The target was endonuclease YncB, a thermonuclease family protein from Alphaproteobacteria.

Target sequence: MKKLLLILILGFLTSNTSFADSLRVVDGDTIVLNGEKIRFSGIDTPELKQTCMQEDQEVGCGMSAKMLLVKKIGNNTPKCISEGKDVYKRTLAECFVNGESLSKFLVRSGYAFAYRKYSTKFVKDEEFARANKLGMWAMMFQYPWDFRKAS

Starting binder sequence: DDDDDELDEDEKEMLMEFLQMIADGADPNSPKFQLFAGAFLQNTAQFYYRNDPEFREFVQKLLAQ

Predicted complex (target, then binder):
């Protein structure tokens, strides 16, 4: 059973899709597009390993943020507007699919936070998600910056 | 400064943990397995298998068990 399941996974891993070569979603606020590492400006999402508590159940809120972004992009190629580079040489950008900002979508879904240290652009979108208890606002959670300091 | 930039290493590590869970016979109905399977297999694992010799070696060792 283990060996058969791993062989099936290996067959999946070796299947070739050209879309996978052009875009990789790293987590909820970071993608690699045509080889360029892009950090979404003005927001912060839970770390990939970060968990939250929902109704006494531990849930992978970092992975949920990533999965929501993957689903939102679908088969589209994001259009990104660069705002410069950070100290780690990642492109800081706001990215769009079908004219909709991915950062705004994630913040309004409750899976990203306005990163006020750097921008107030998404503060109203965060207030919307909090007021409607969307996403992580319906959970017990740490802010990503607090999780990073505690870890 | 408070920015965290360790994202690529965390991604690879979590993918390896997922494959180890499968090799150890993890329950496919568990919330962790279901969450990892959709996002990691479709979006990320193919990239690492093609481009990362360390990841390929890890997979091959699991298959040799």
């Amino acid at each position: 059973m283990k060996k058969l399941l791993l062989i099936l996974i290996l067959g999946f891993l070796t299947s070739n899709t050209s879309f996978a070569d052009s875009l990789r979603v790293v987590d909820g606020d970071t993608i690699v597009l045509n080889g360029e590492k892009i950090r979404f400006s003005g927001i912060d999402t839970p770390e990939l390993k970060q968990t939250c508590m929902q109704e006494d159940q531990e849930v992978g809120c970092g992975m949920s943020a990533k999965m929501l972004l993957v689903k939102k992009i679908g088969n589209n190629t994001p259009k990104c507007i660069s705002e410069g580079k950070d100290v780690y040489k990642r492109t800081l950008a706001e990215c769009f699919v079908n004219g909709e900002s991915l950062s705004k979508f994630l913040v309004r879904s409750g899976y990203a936070f306005a990163y006020r240290k750097y921008s107030t652009k998404f503060v109203k979108d965060e207030e919307f998600a909090r007021a409607n208890k969307l996403g992580m606002w319906a959970m017990m959670f740490q802010y990503p910056w607090d999780f990073r300091k505690a870890s | 400064d408070d920015d965290d930039d360790e994202l690529d290493e965390d991604e690879k590590e979590m993918l390896m943990e997922f494959l180890q869970m499968i090799a150890d016979g993890a329950d496919p109905n568990s919330p962790k397995f279901q969450l990892f399977a959709g996002a990691f297999l479709q979006n990320t694992a193919q990239f690492y298998y093609r481009n990362d010799p360390e990841f390929r070696e890890f997979v091959q060792k699991l298959l040799a068990q």

All complexes described here were modeled, and the binding outcomes were predicted from them rather than measured.

## Design 1: positions 2 and 14

With glutamine in place of Asp2 and tryptophan in place of Met14, the binder ranked lower than the starting sequence, which remained the baseline. Neither version could be placed reliably on the target, so contacts could not explain the decline.

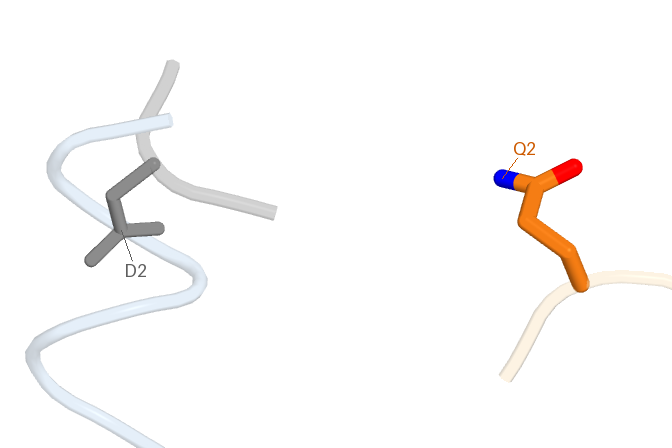
Glutamine (orange) in place of binder Asp2 (gray), with the old binder laid onto the new pose and no target residue (blue in other close-ups) near enough to draw. Dashes in these pictures mark polar contacts in a single prediction; the text goes by what most predictions agree on, which may be fewer bonds.

## Design 2: positions 14 and 23

Glutamate in place of Met14 and tyrosine in place of Ala23, both in the binder's first helix, were predicted to impair binding. The binding pose was again uncertain, and the effect of the added charge could not be separated from that of the added ring.

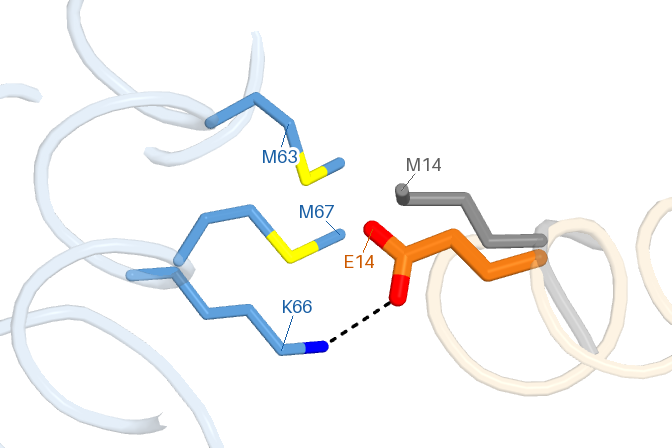
Glutamate in place of binder Met14 beside target Met63, Lys66 and Met67, with the old binder laid onto the new pose.

## Design 3: position 11

Computed binding went down with leucine in place of Glu11 in the binder's first helix. There was no dependable pose to interpret, but this lone substitution suggested that an acidic side chain suited the position better than a hydrophobic one.

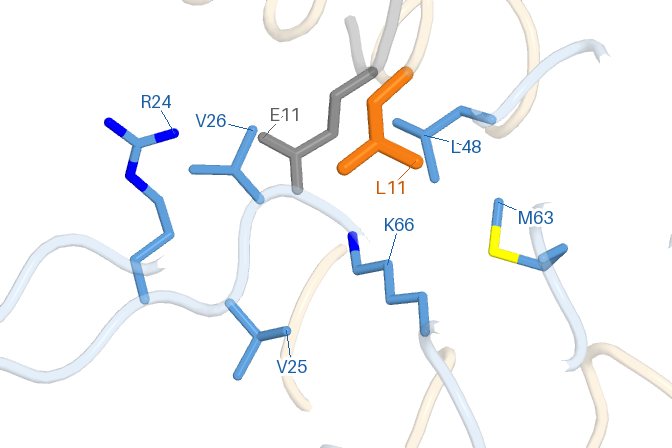
Leucine in place of binder Glu11, with target Arg24, Val26, Leu48 and Lys66 among the residues shown.

## Design 4: positions 3, 7 and 36

The binder received glutamate in place of Asp3, glutamate in place of Leu7 and tyrosine in place of Phe36. It ranked far higher and became the baseline.

The model now gave an interpretable pose. Binder Glu7, in the first helix, formed a salt bridge with target Arg90, which leucine could not have done, although it also lay near target Asp27, Asp29 and Glu47. Binder Glu3, in the opening loop, paired with target Arg148 while sitting close to the like charge of target Glu47. In the second helix, binder Tyr36 rested against target Met63. The salt bridges plausibly outweighed the nearby repulsion, but no single substitution could be credited.

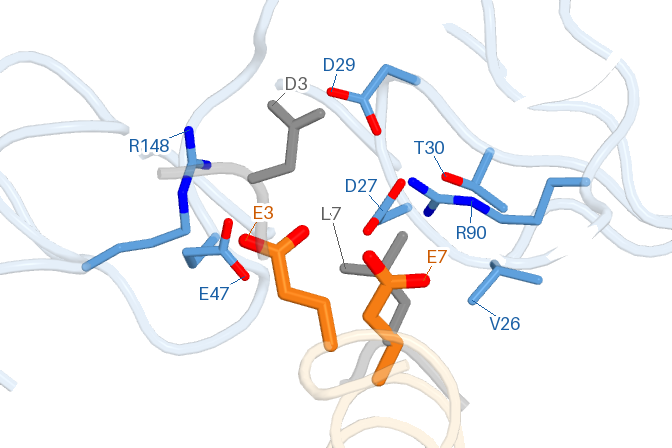
Glutamates in place of binder Leu7 and Asp3, near target Asp27, Asp29, Glu47, Arg90 and Arg148.

## Design 5: position 35

Methionine in place of Leu35, in the binder's second helix, lowered computed binding and was not kept. Leucine had packed against target Met63, Ser64 and Met67. Methionine retained these neighbors and also reached target Gly60, while binder Asp4 lost its packing with target Lys37. The shorter, branched leucine may have fitted this surface better, with less flexibility to give up on binding.

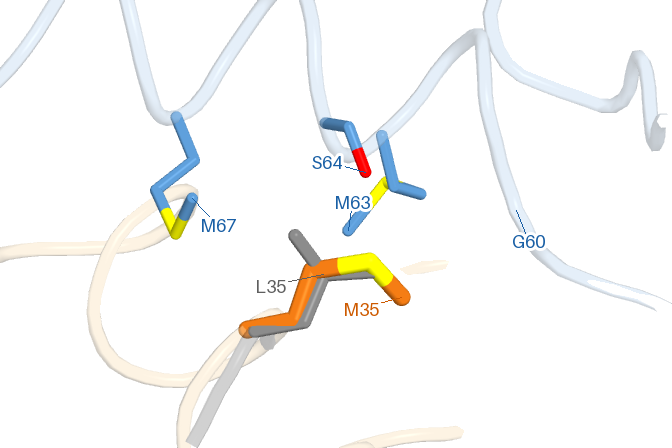
Methionine in place of binder Leu35, beside target Gly60, Met63, Ser64 and Met67.

## Design 6: positions 14 and 38

A binder with valine in place of Met14 and leucine in place of Gly38 ranked lower than the baseline. Valine kept methionine's contacts with target Leu48 and Met63 but not Lys49. Glycine had grazed target Met67 and Val70, whereas leucine grazed only Met67.

Nearby, binder Leu35, Ala39 and Phe40 lost their respective contacts with target Ser64, Lys66 and Met63. Added bulk at position 38 may have shifted the second helix, though valine could also have contributed to the decline.

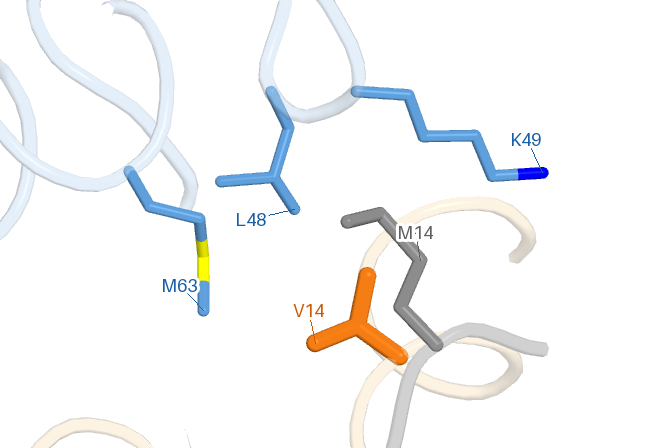
Valine in place of binder Met14, with target Leu48, Lys49 and Met63.

## Design 7: positions 19, 22 and 35

Phenylalanine in place of Leu19, serine in place of Ile22 and glycine in place of Leu35 together lowered the binder's ranking. In the first helix, binder Phe19 packed more extensively than leucine had, against target Leu6, Ile9 and Leu13, while binder Ser22 traded target Ile9 for Leu5. Binder Gly35 kept only a glancing contact with target Met63. Removing that leucine, and putting a helix-destabilizing residue in its place, was a likely cost.

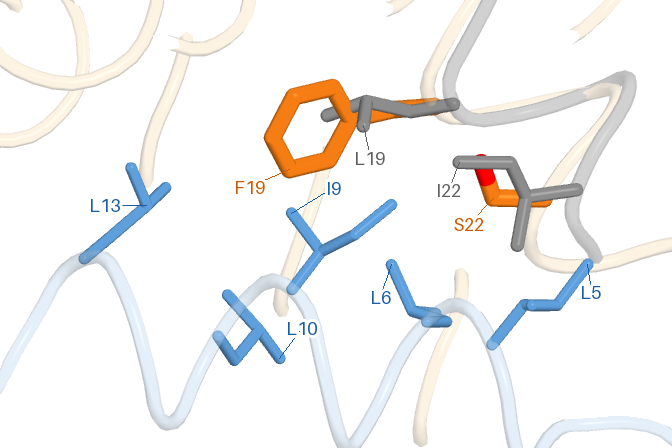
Serine in place of binder Ile22 and phenylalanine in place of Leu19, near target Leu5, Leu6, Ile9 and Leu13.

## Design 8: positions 22 and 35

Computed binding fell when the binder carried valine in place of Ile22 and asparagine in place of Leu35. Valine preserved the contacts with target Leu6 and Ile9 and added Leu5. Asparagine only skimmed target Gly60, Met63, Ser64 and Met67. Its polar amide was probably a poor partner for the methionines, although it was not tested alone.

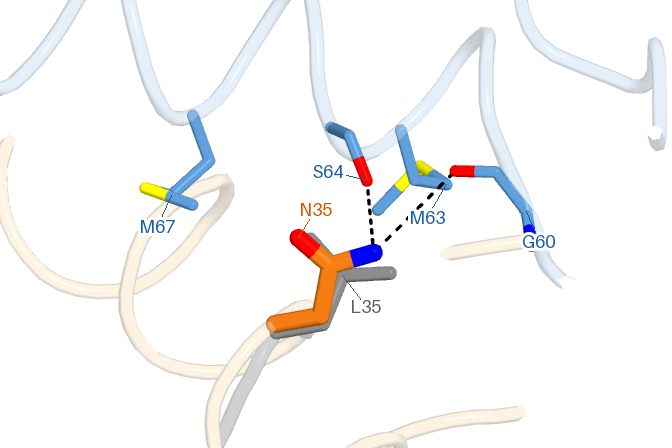
Asparagine in place of binder Leu35, with target Gly60, Met63, Ser64 and Met67.

## Design 9: positions 14 and 36

Leucine in place of binder Met14, with phenylalanine in place of Tyr36, was predicted to improve binding. This design became the baseline.

Binder Leu14 packed against target Leu48 and Met63, giving up Lys49, which binder Glu13 now contacted. Binder Phe36, the starting residue restored, lay against target Met63 as tyrosine had, and binder Ala39 joined it there. A better hydrophobic fit around that methionine may have outweighed losses elsewhere, including the salt bridge between binder Asp4 and target Lys37. The share of each substitution remained unknown.

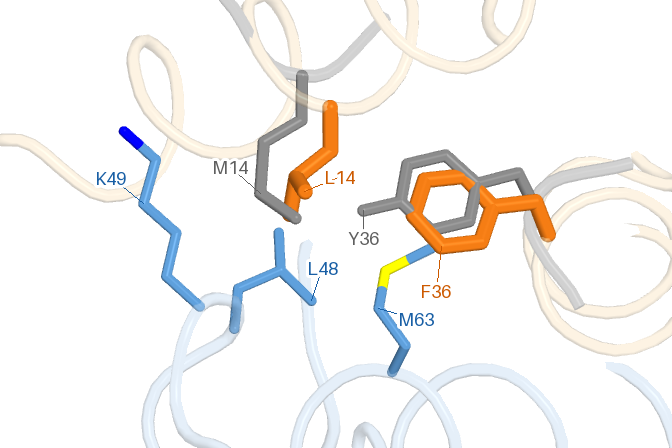
Leucine in place of binder Met14 and phenylalanine in place of Tyr36, beside target Leu48, Lys49 and Met63.

## Design 10: position 41

Computed binding went up with threonine in place of Leu41, in the loop after the binder's second helix, and the substitution joined the baseline. Leucine had only brushed target Val70 and Lys71, whereas threonine packed against Val70.

Elsewhere, binder Asp1 gained a salt bridge with target Arg39, and binder Asn43 a hydrogen bond to the backbone of target Leu23. Some contacts disappeared, including that of binder Gln42 with target Val70. The smaller side chain may have let the loop settle more comfortably.

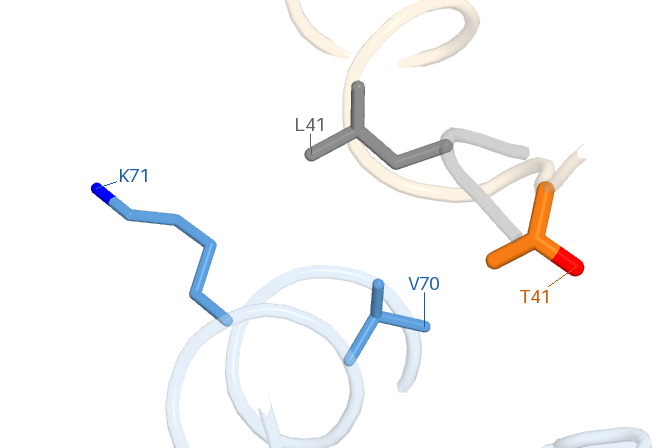
Threonine in place of binder Leu41, with target Val70 and Lys71.

## Design 11: position 49

Methionine in place of Tyr49, in the binder's third helix, left the ranking about the same, and the baseline stood. Tyrosine had no consistent partner, and methionine only grazed target Thr14, as expected of a peripheral position. The salt bridge between binder Asp1 and target Arg39 disappeared at no evident cost.

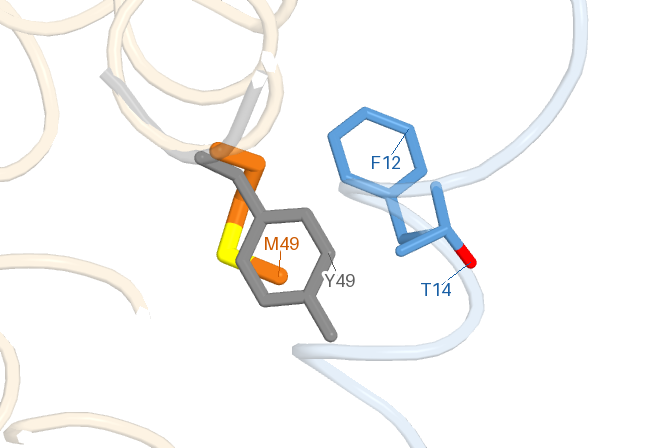
Methionine in place of binder Tyr49, near target Phe12 and Thr14.

## Design 12: positions 7, 11 and 38

This binder combined leucine in place of Glu7, glycine in place of Glu11 and serine in place of Gly38. It ranked far lower than the baseline.

Binder Leu7 lost the salt bridge to target Arg90 and found no lasting contact. Binder Glu11 had bridged target Arg24 and Lys66 while packing against Val26 and Leu48, and glycine kept only a faint touch on Leu48. Binder Ser38, like the glycine before it, made marginal contacts. Losing the two acidic anchors was the most plausible cause of the drop.

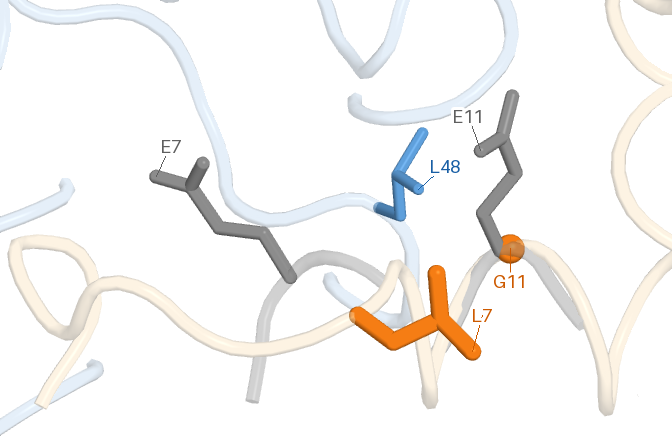
Leucine in place of binder Glu7 and glycine in place of Glu11, with target Leu48 and the old binder laid onto the new pose.

## Design 13: positions 46 and 47

Computed binding held roughly level with methionine in place of Gln46 and tyrosine in place of Phe47, in the binder's third helix. Neither was carried forward. Methionine packed against target Phe12 and Leu13, where glutamine had skimmed Gly11, Phe12 and Ser15. Either ring at binder position 47 lay against target Arg24, and the extra packing and hydroxyl together brought no apparent benefit.

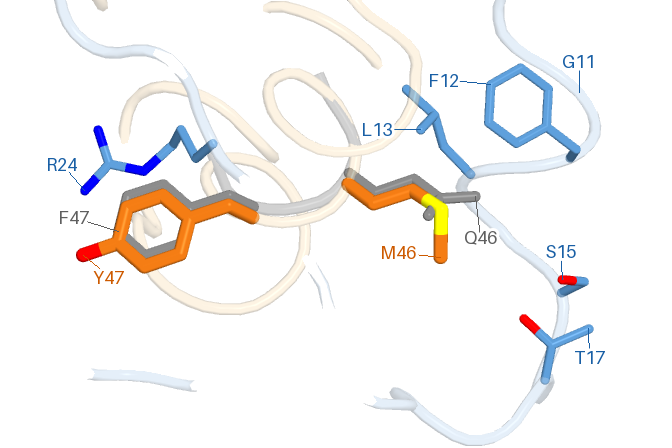
Methionine in place of binder Gln46 and tyrosine in place of Phe47, near target Phe12, Leu13, Ser15 and Arg24.

## Design 14: position 26

Glycine in place of Ala26 made little difference to the ranking, so the baseline was retained. Neither residue in this binder loop made sustained contact with the target, consistent with the neutral result.

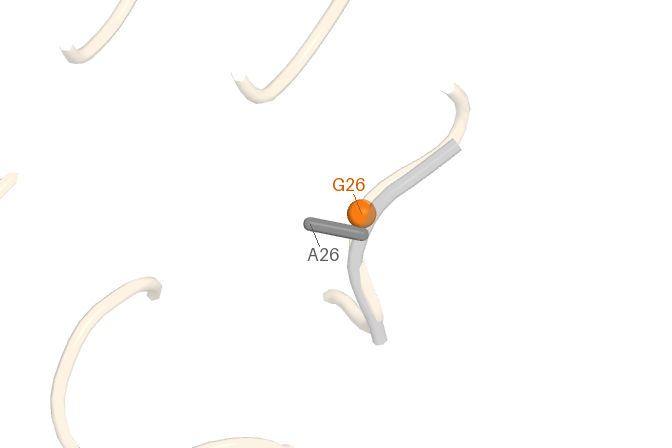
Glycine in place of binder Ala26, with no target residue close enough to draw.

## Design 15: position 45

With valine in place of Ala45 in its third helix, the binder ranked about level with the baseline, which stayed unchanged. Valine reached target Leu13, whereas alanine had no steady partner, and binder Asp1 lost its salt bridge to target Arg39. These changes may have offset each other, or both may have mattered little.

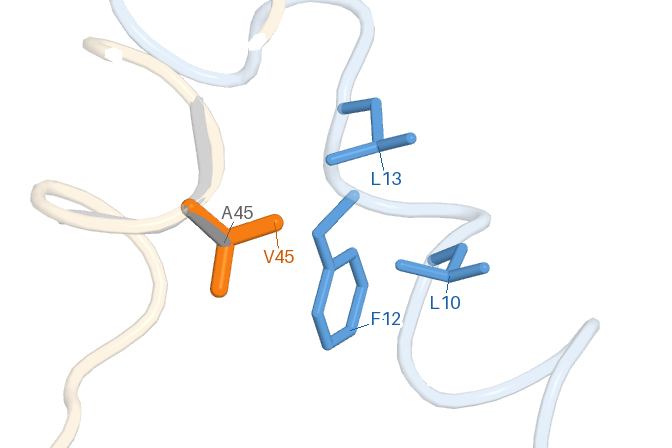
Valine in place of binder Ala45, with target Leu10, Phe12 and Leu13.

## Design 16: position 41

Phenylalanine in place of binder Thr41 was predicted to impair binding severely, and threonine stayed. The ring packed against target Ile9 and Phe12 instead of Val70. Together with the earlier result for leucine, this suggested that the loop needed a compact residue seated on target Val70, and that hydrophobic contact elsewhere was no substitute.

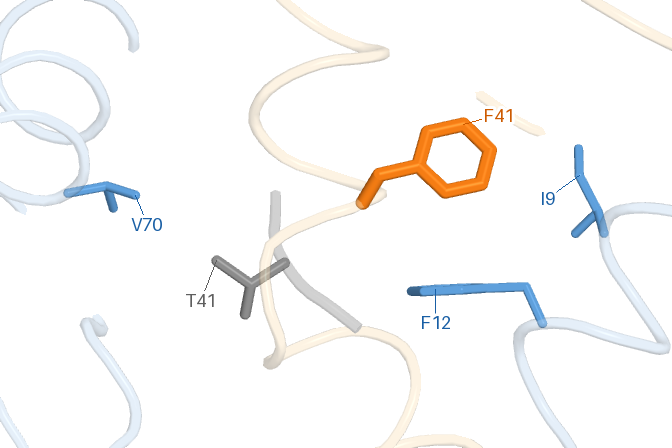
Phenylalanine in place of binder Thr41, with target Ile9, Phe12 and Val70.

## Design 17: positions 11 and 33

Computed binding dropped sharply with isoleucine in place of binder Glu11 and tyrosine in place of Phe33, and neither was kept. Isoleucine preserved the packing against target Val26 and Leu48 but could not form the salt bridges to Arg24 and Lys66. Binder Glu7 and Asp1 also lost their bridges to target Arg90 and Arg39.

In the second helix, binder Tyr33 brushed target Leu5 and Ile9, where phenylalanine had made no steady contact. The missing charge at position 11 was the likelier cause, in agreement with design 3.

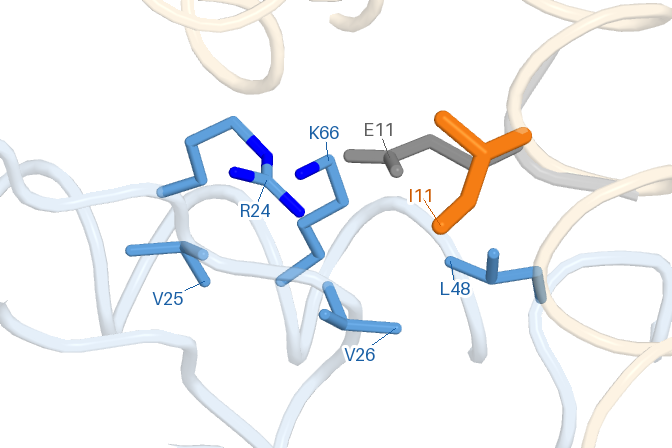
Isoleucine in place of binder Glu11, beside target Arg24, Val25, Val26, Leu48 and Lys66.

## The overall result

Design 10 was the best overall, ranking far above the start with a confidently predicted interface. It carried glutamate in place of both Asp3 and Leu7, leucine in place of Met14 and threonine in place of Leu41.

Final binder sequence: DDEDDEEDEDEKELLMEFLQMIADGADPNSPKFQLFAGAFTQNTAQFYYRNDPEFREFVQKLLAQ

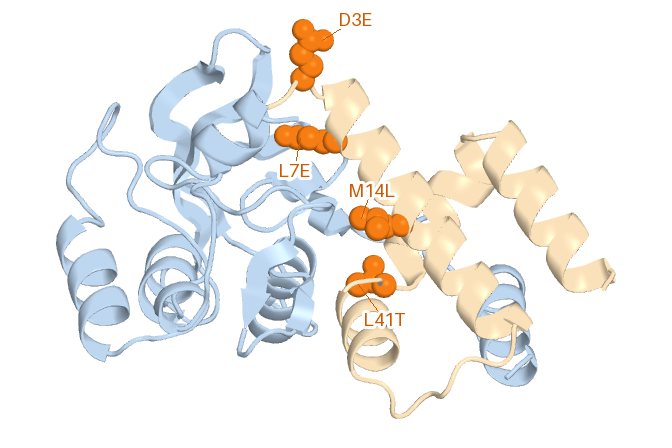
The final complex, with the target in pale blue, the binder in pale orange and the side chains that differ from the start as orange spheres.

The predictions favored an acidic first helix facing the target's basic residues, with binder Glu11 bridging target Arg24 and Lys66, and binder Glu7 pairing with target Arg90. Every design that removed Glu11 ranked lower, while the evidence for Glu7 came only from combined substitutions. Binder Asp4, Asp8, Asp10 and Glu13 also formed salt bridges but were never varied.

Around target Leu48, Met63 and Met67, the favored side chains were hydrophobic: leucine at binder positions 14 and 35, alongside phenylalanine at 36. Position 41 did best with a compact threonine against target Val70. Substitutions at binder positions 26, 45, 46, 47 and 49 were tolerated without gain.

The predictions argued against removing the charge at binder position 11, putting a bulky residue at 41, or exchanging Leu35 for methionine and, less certainly, for glycine or asparagine. Designs that added packing on the target's hydrophobic N-terminal stretch never ranked higher.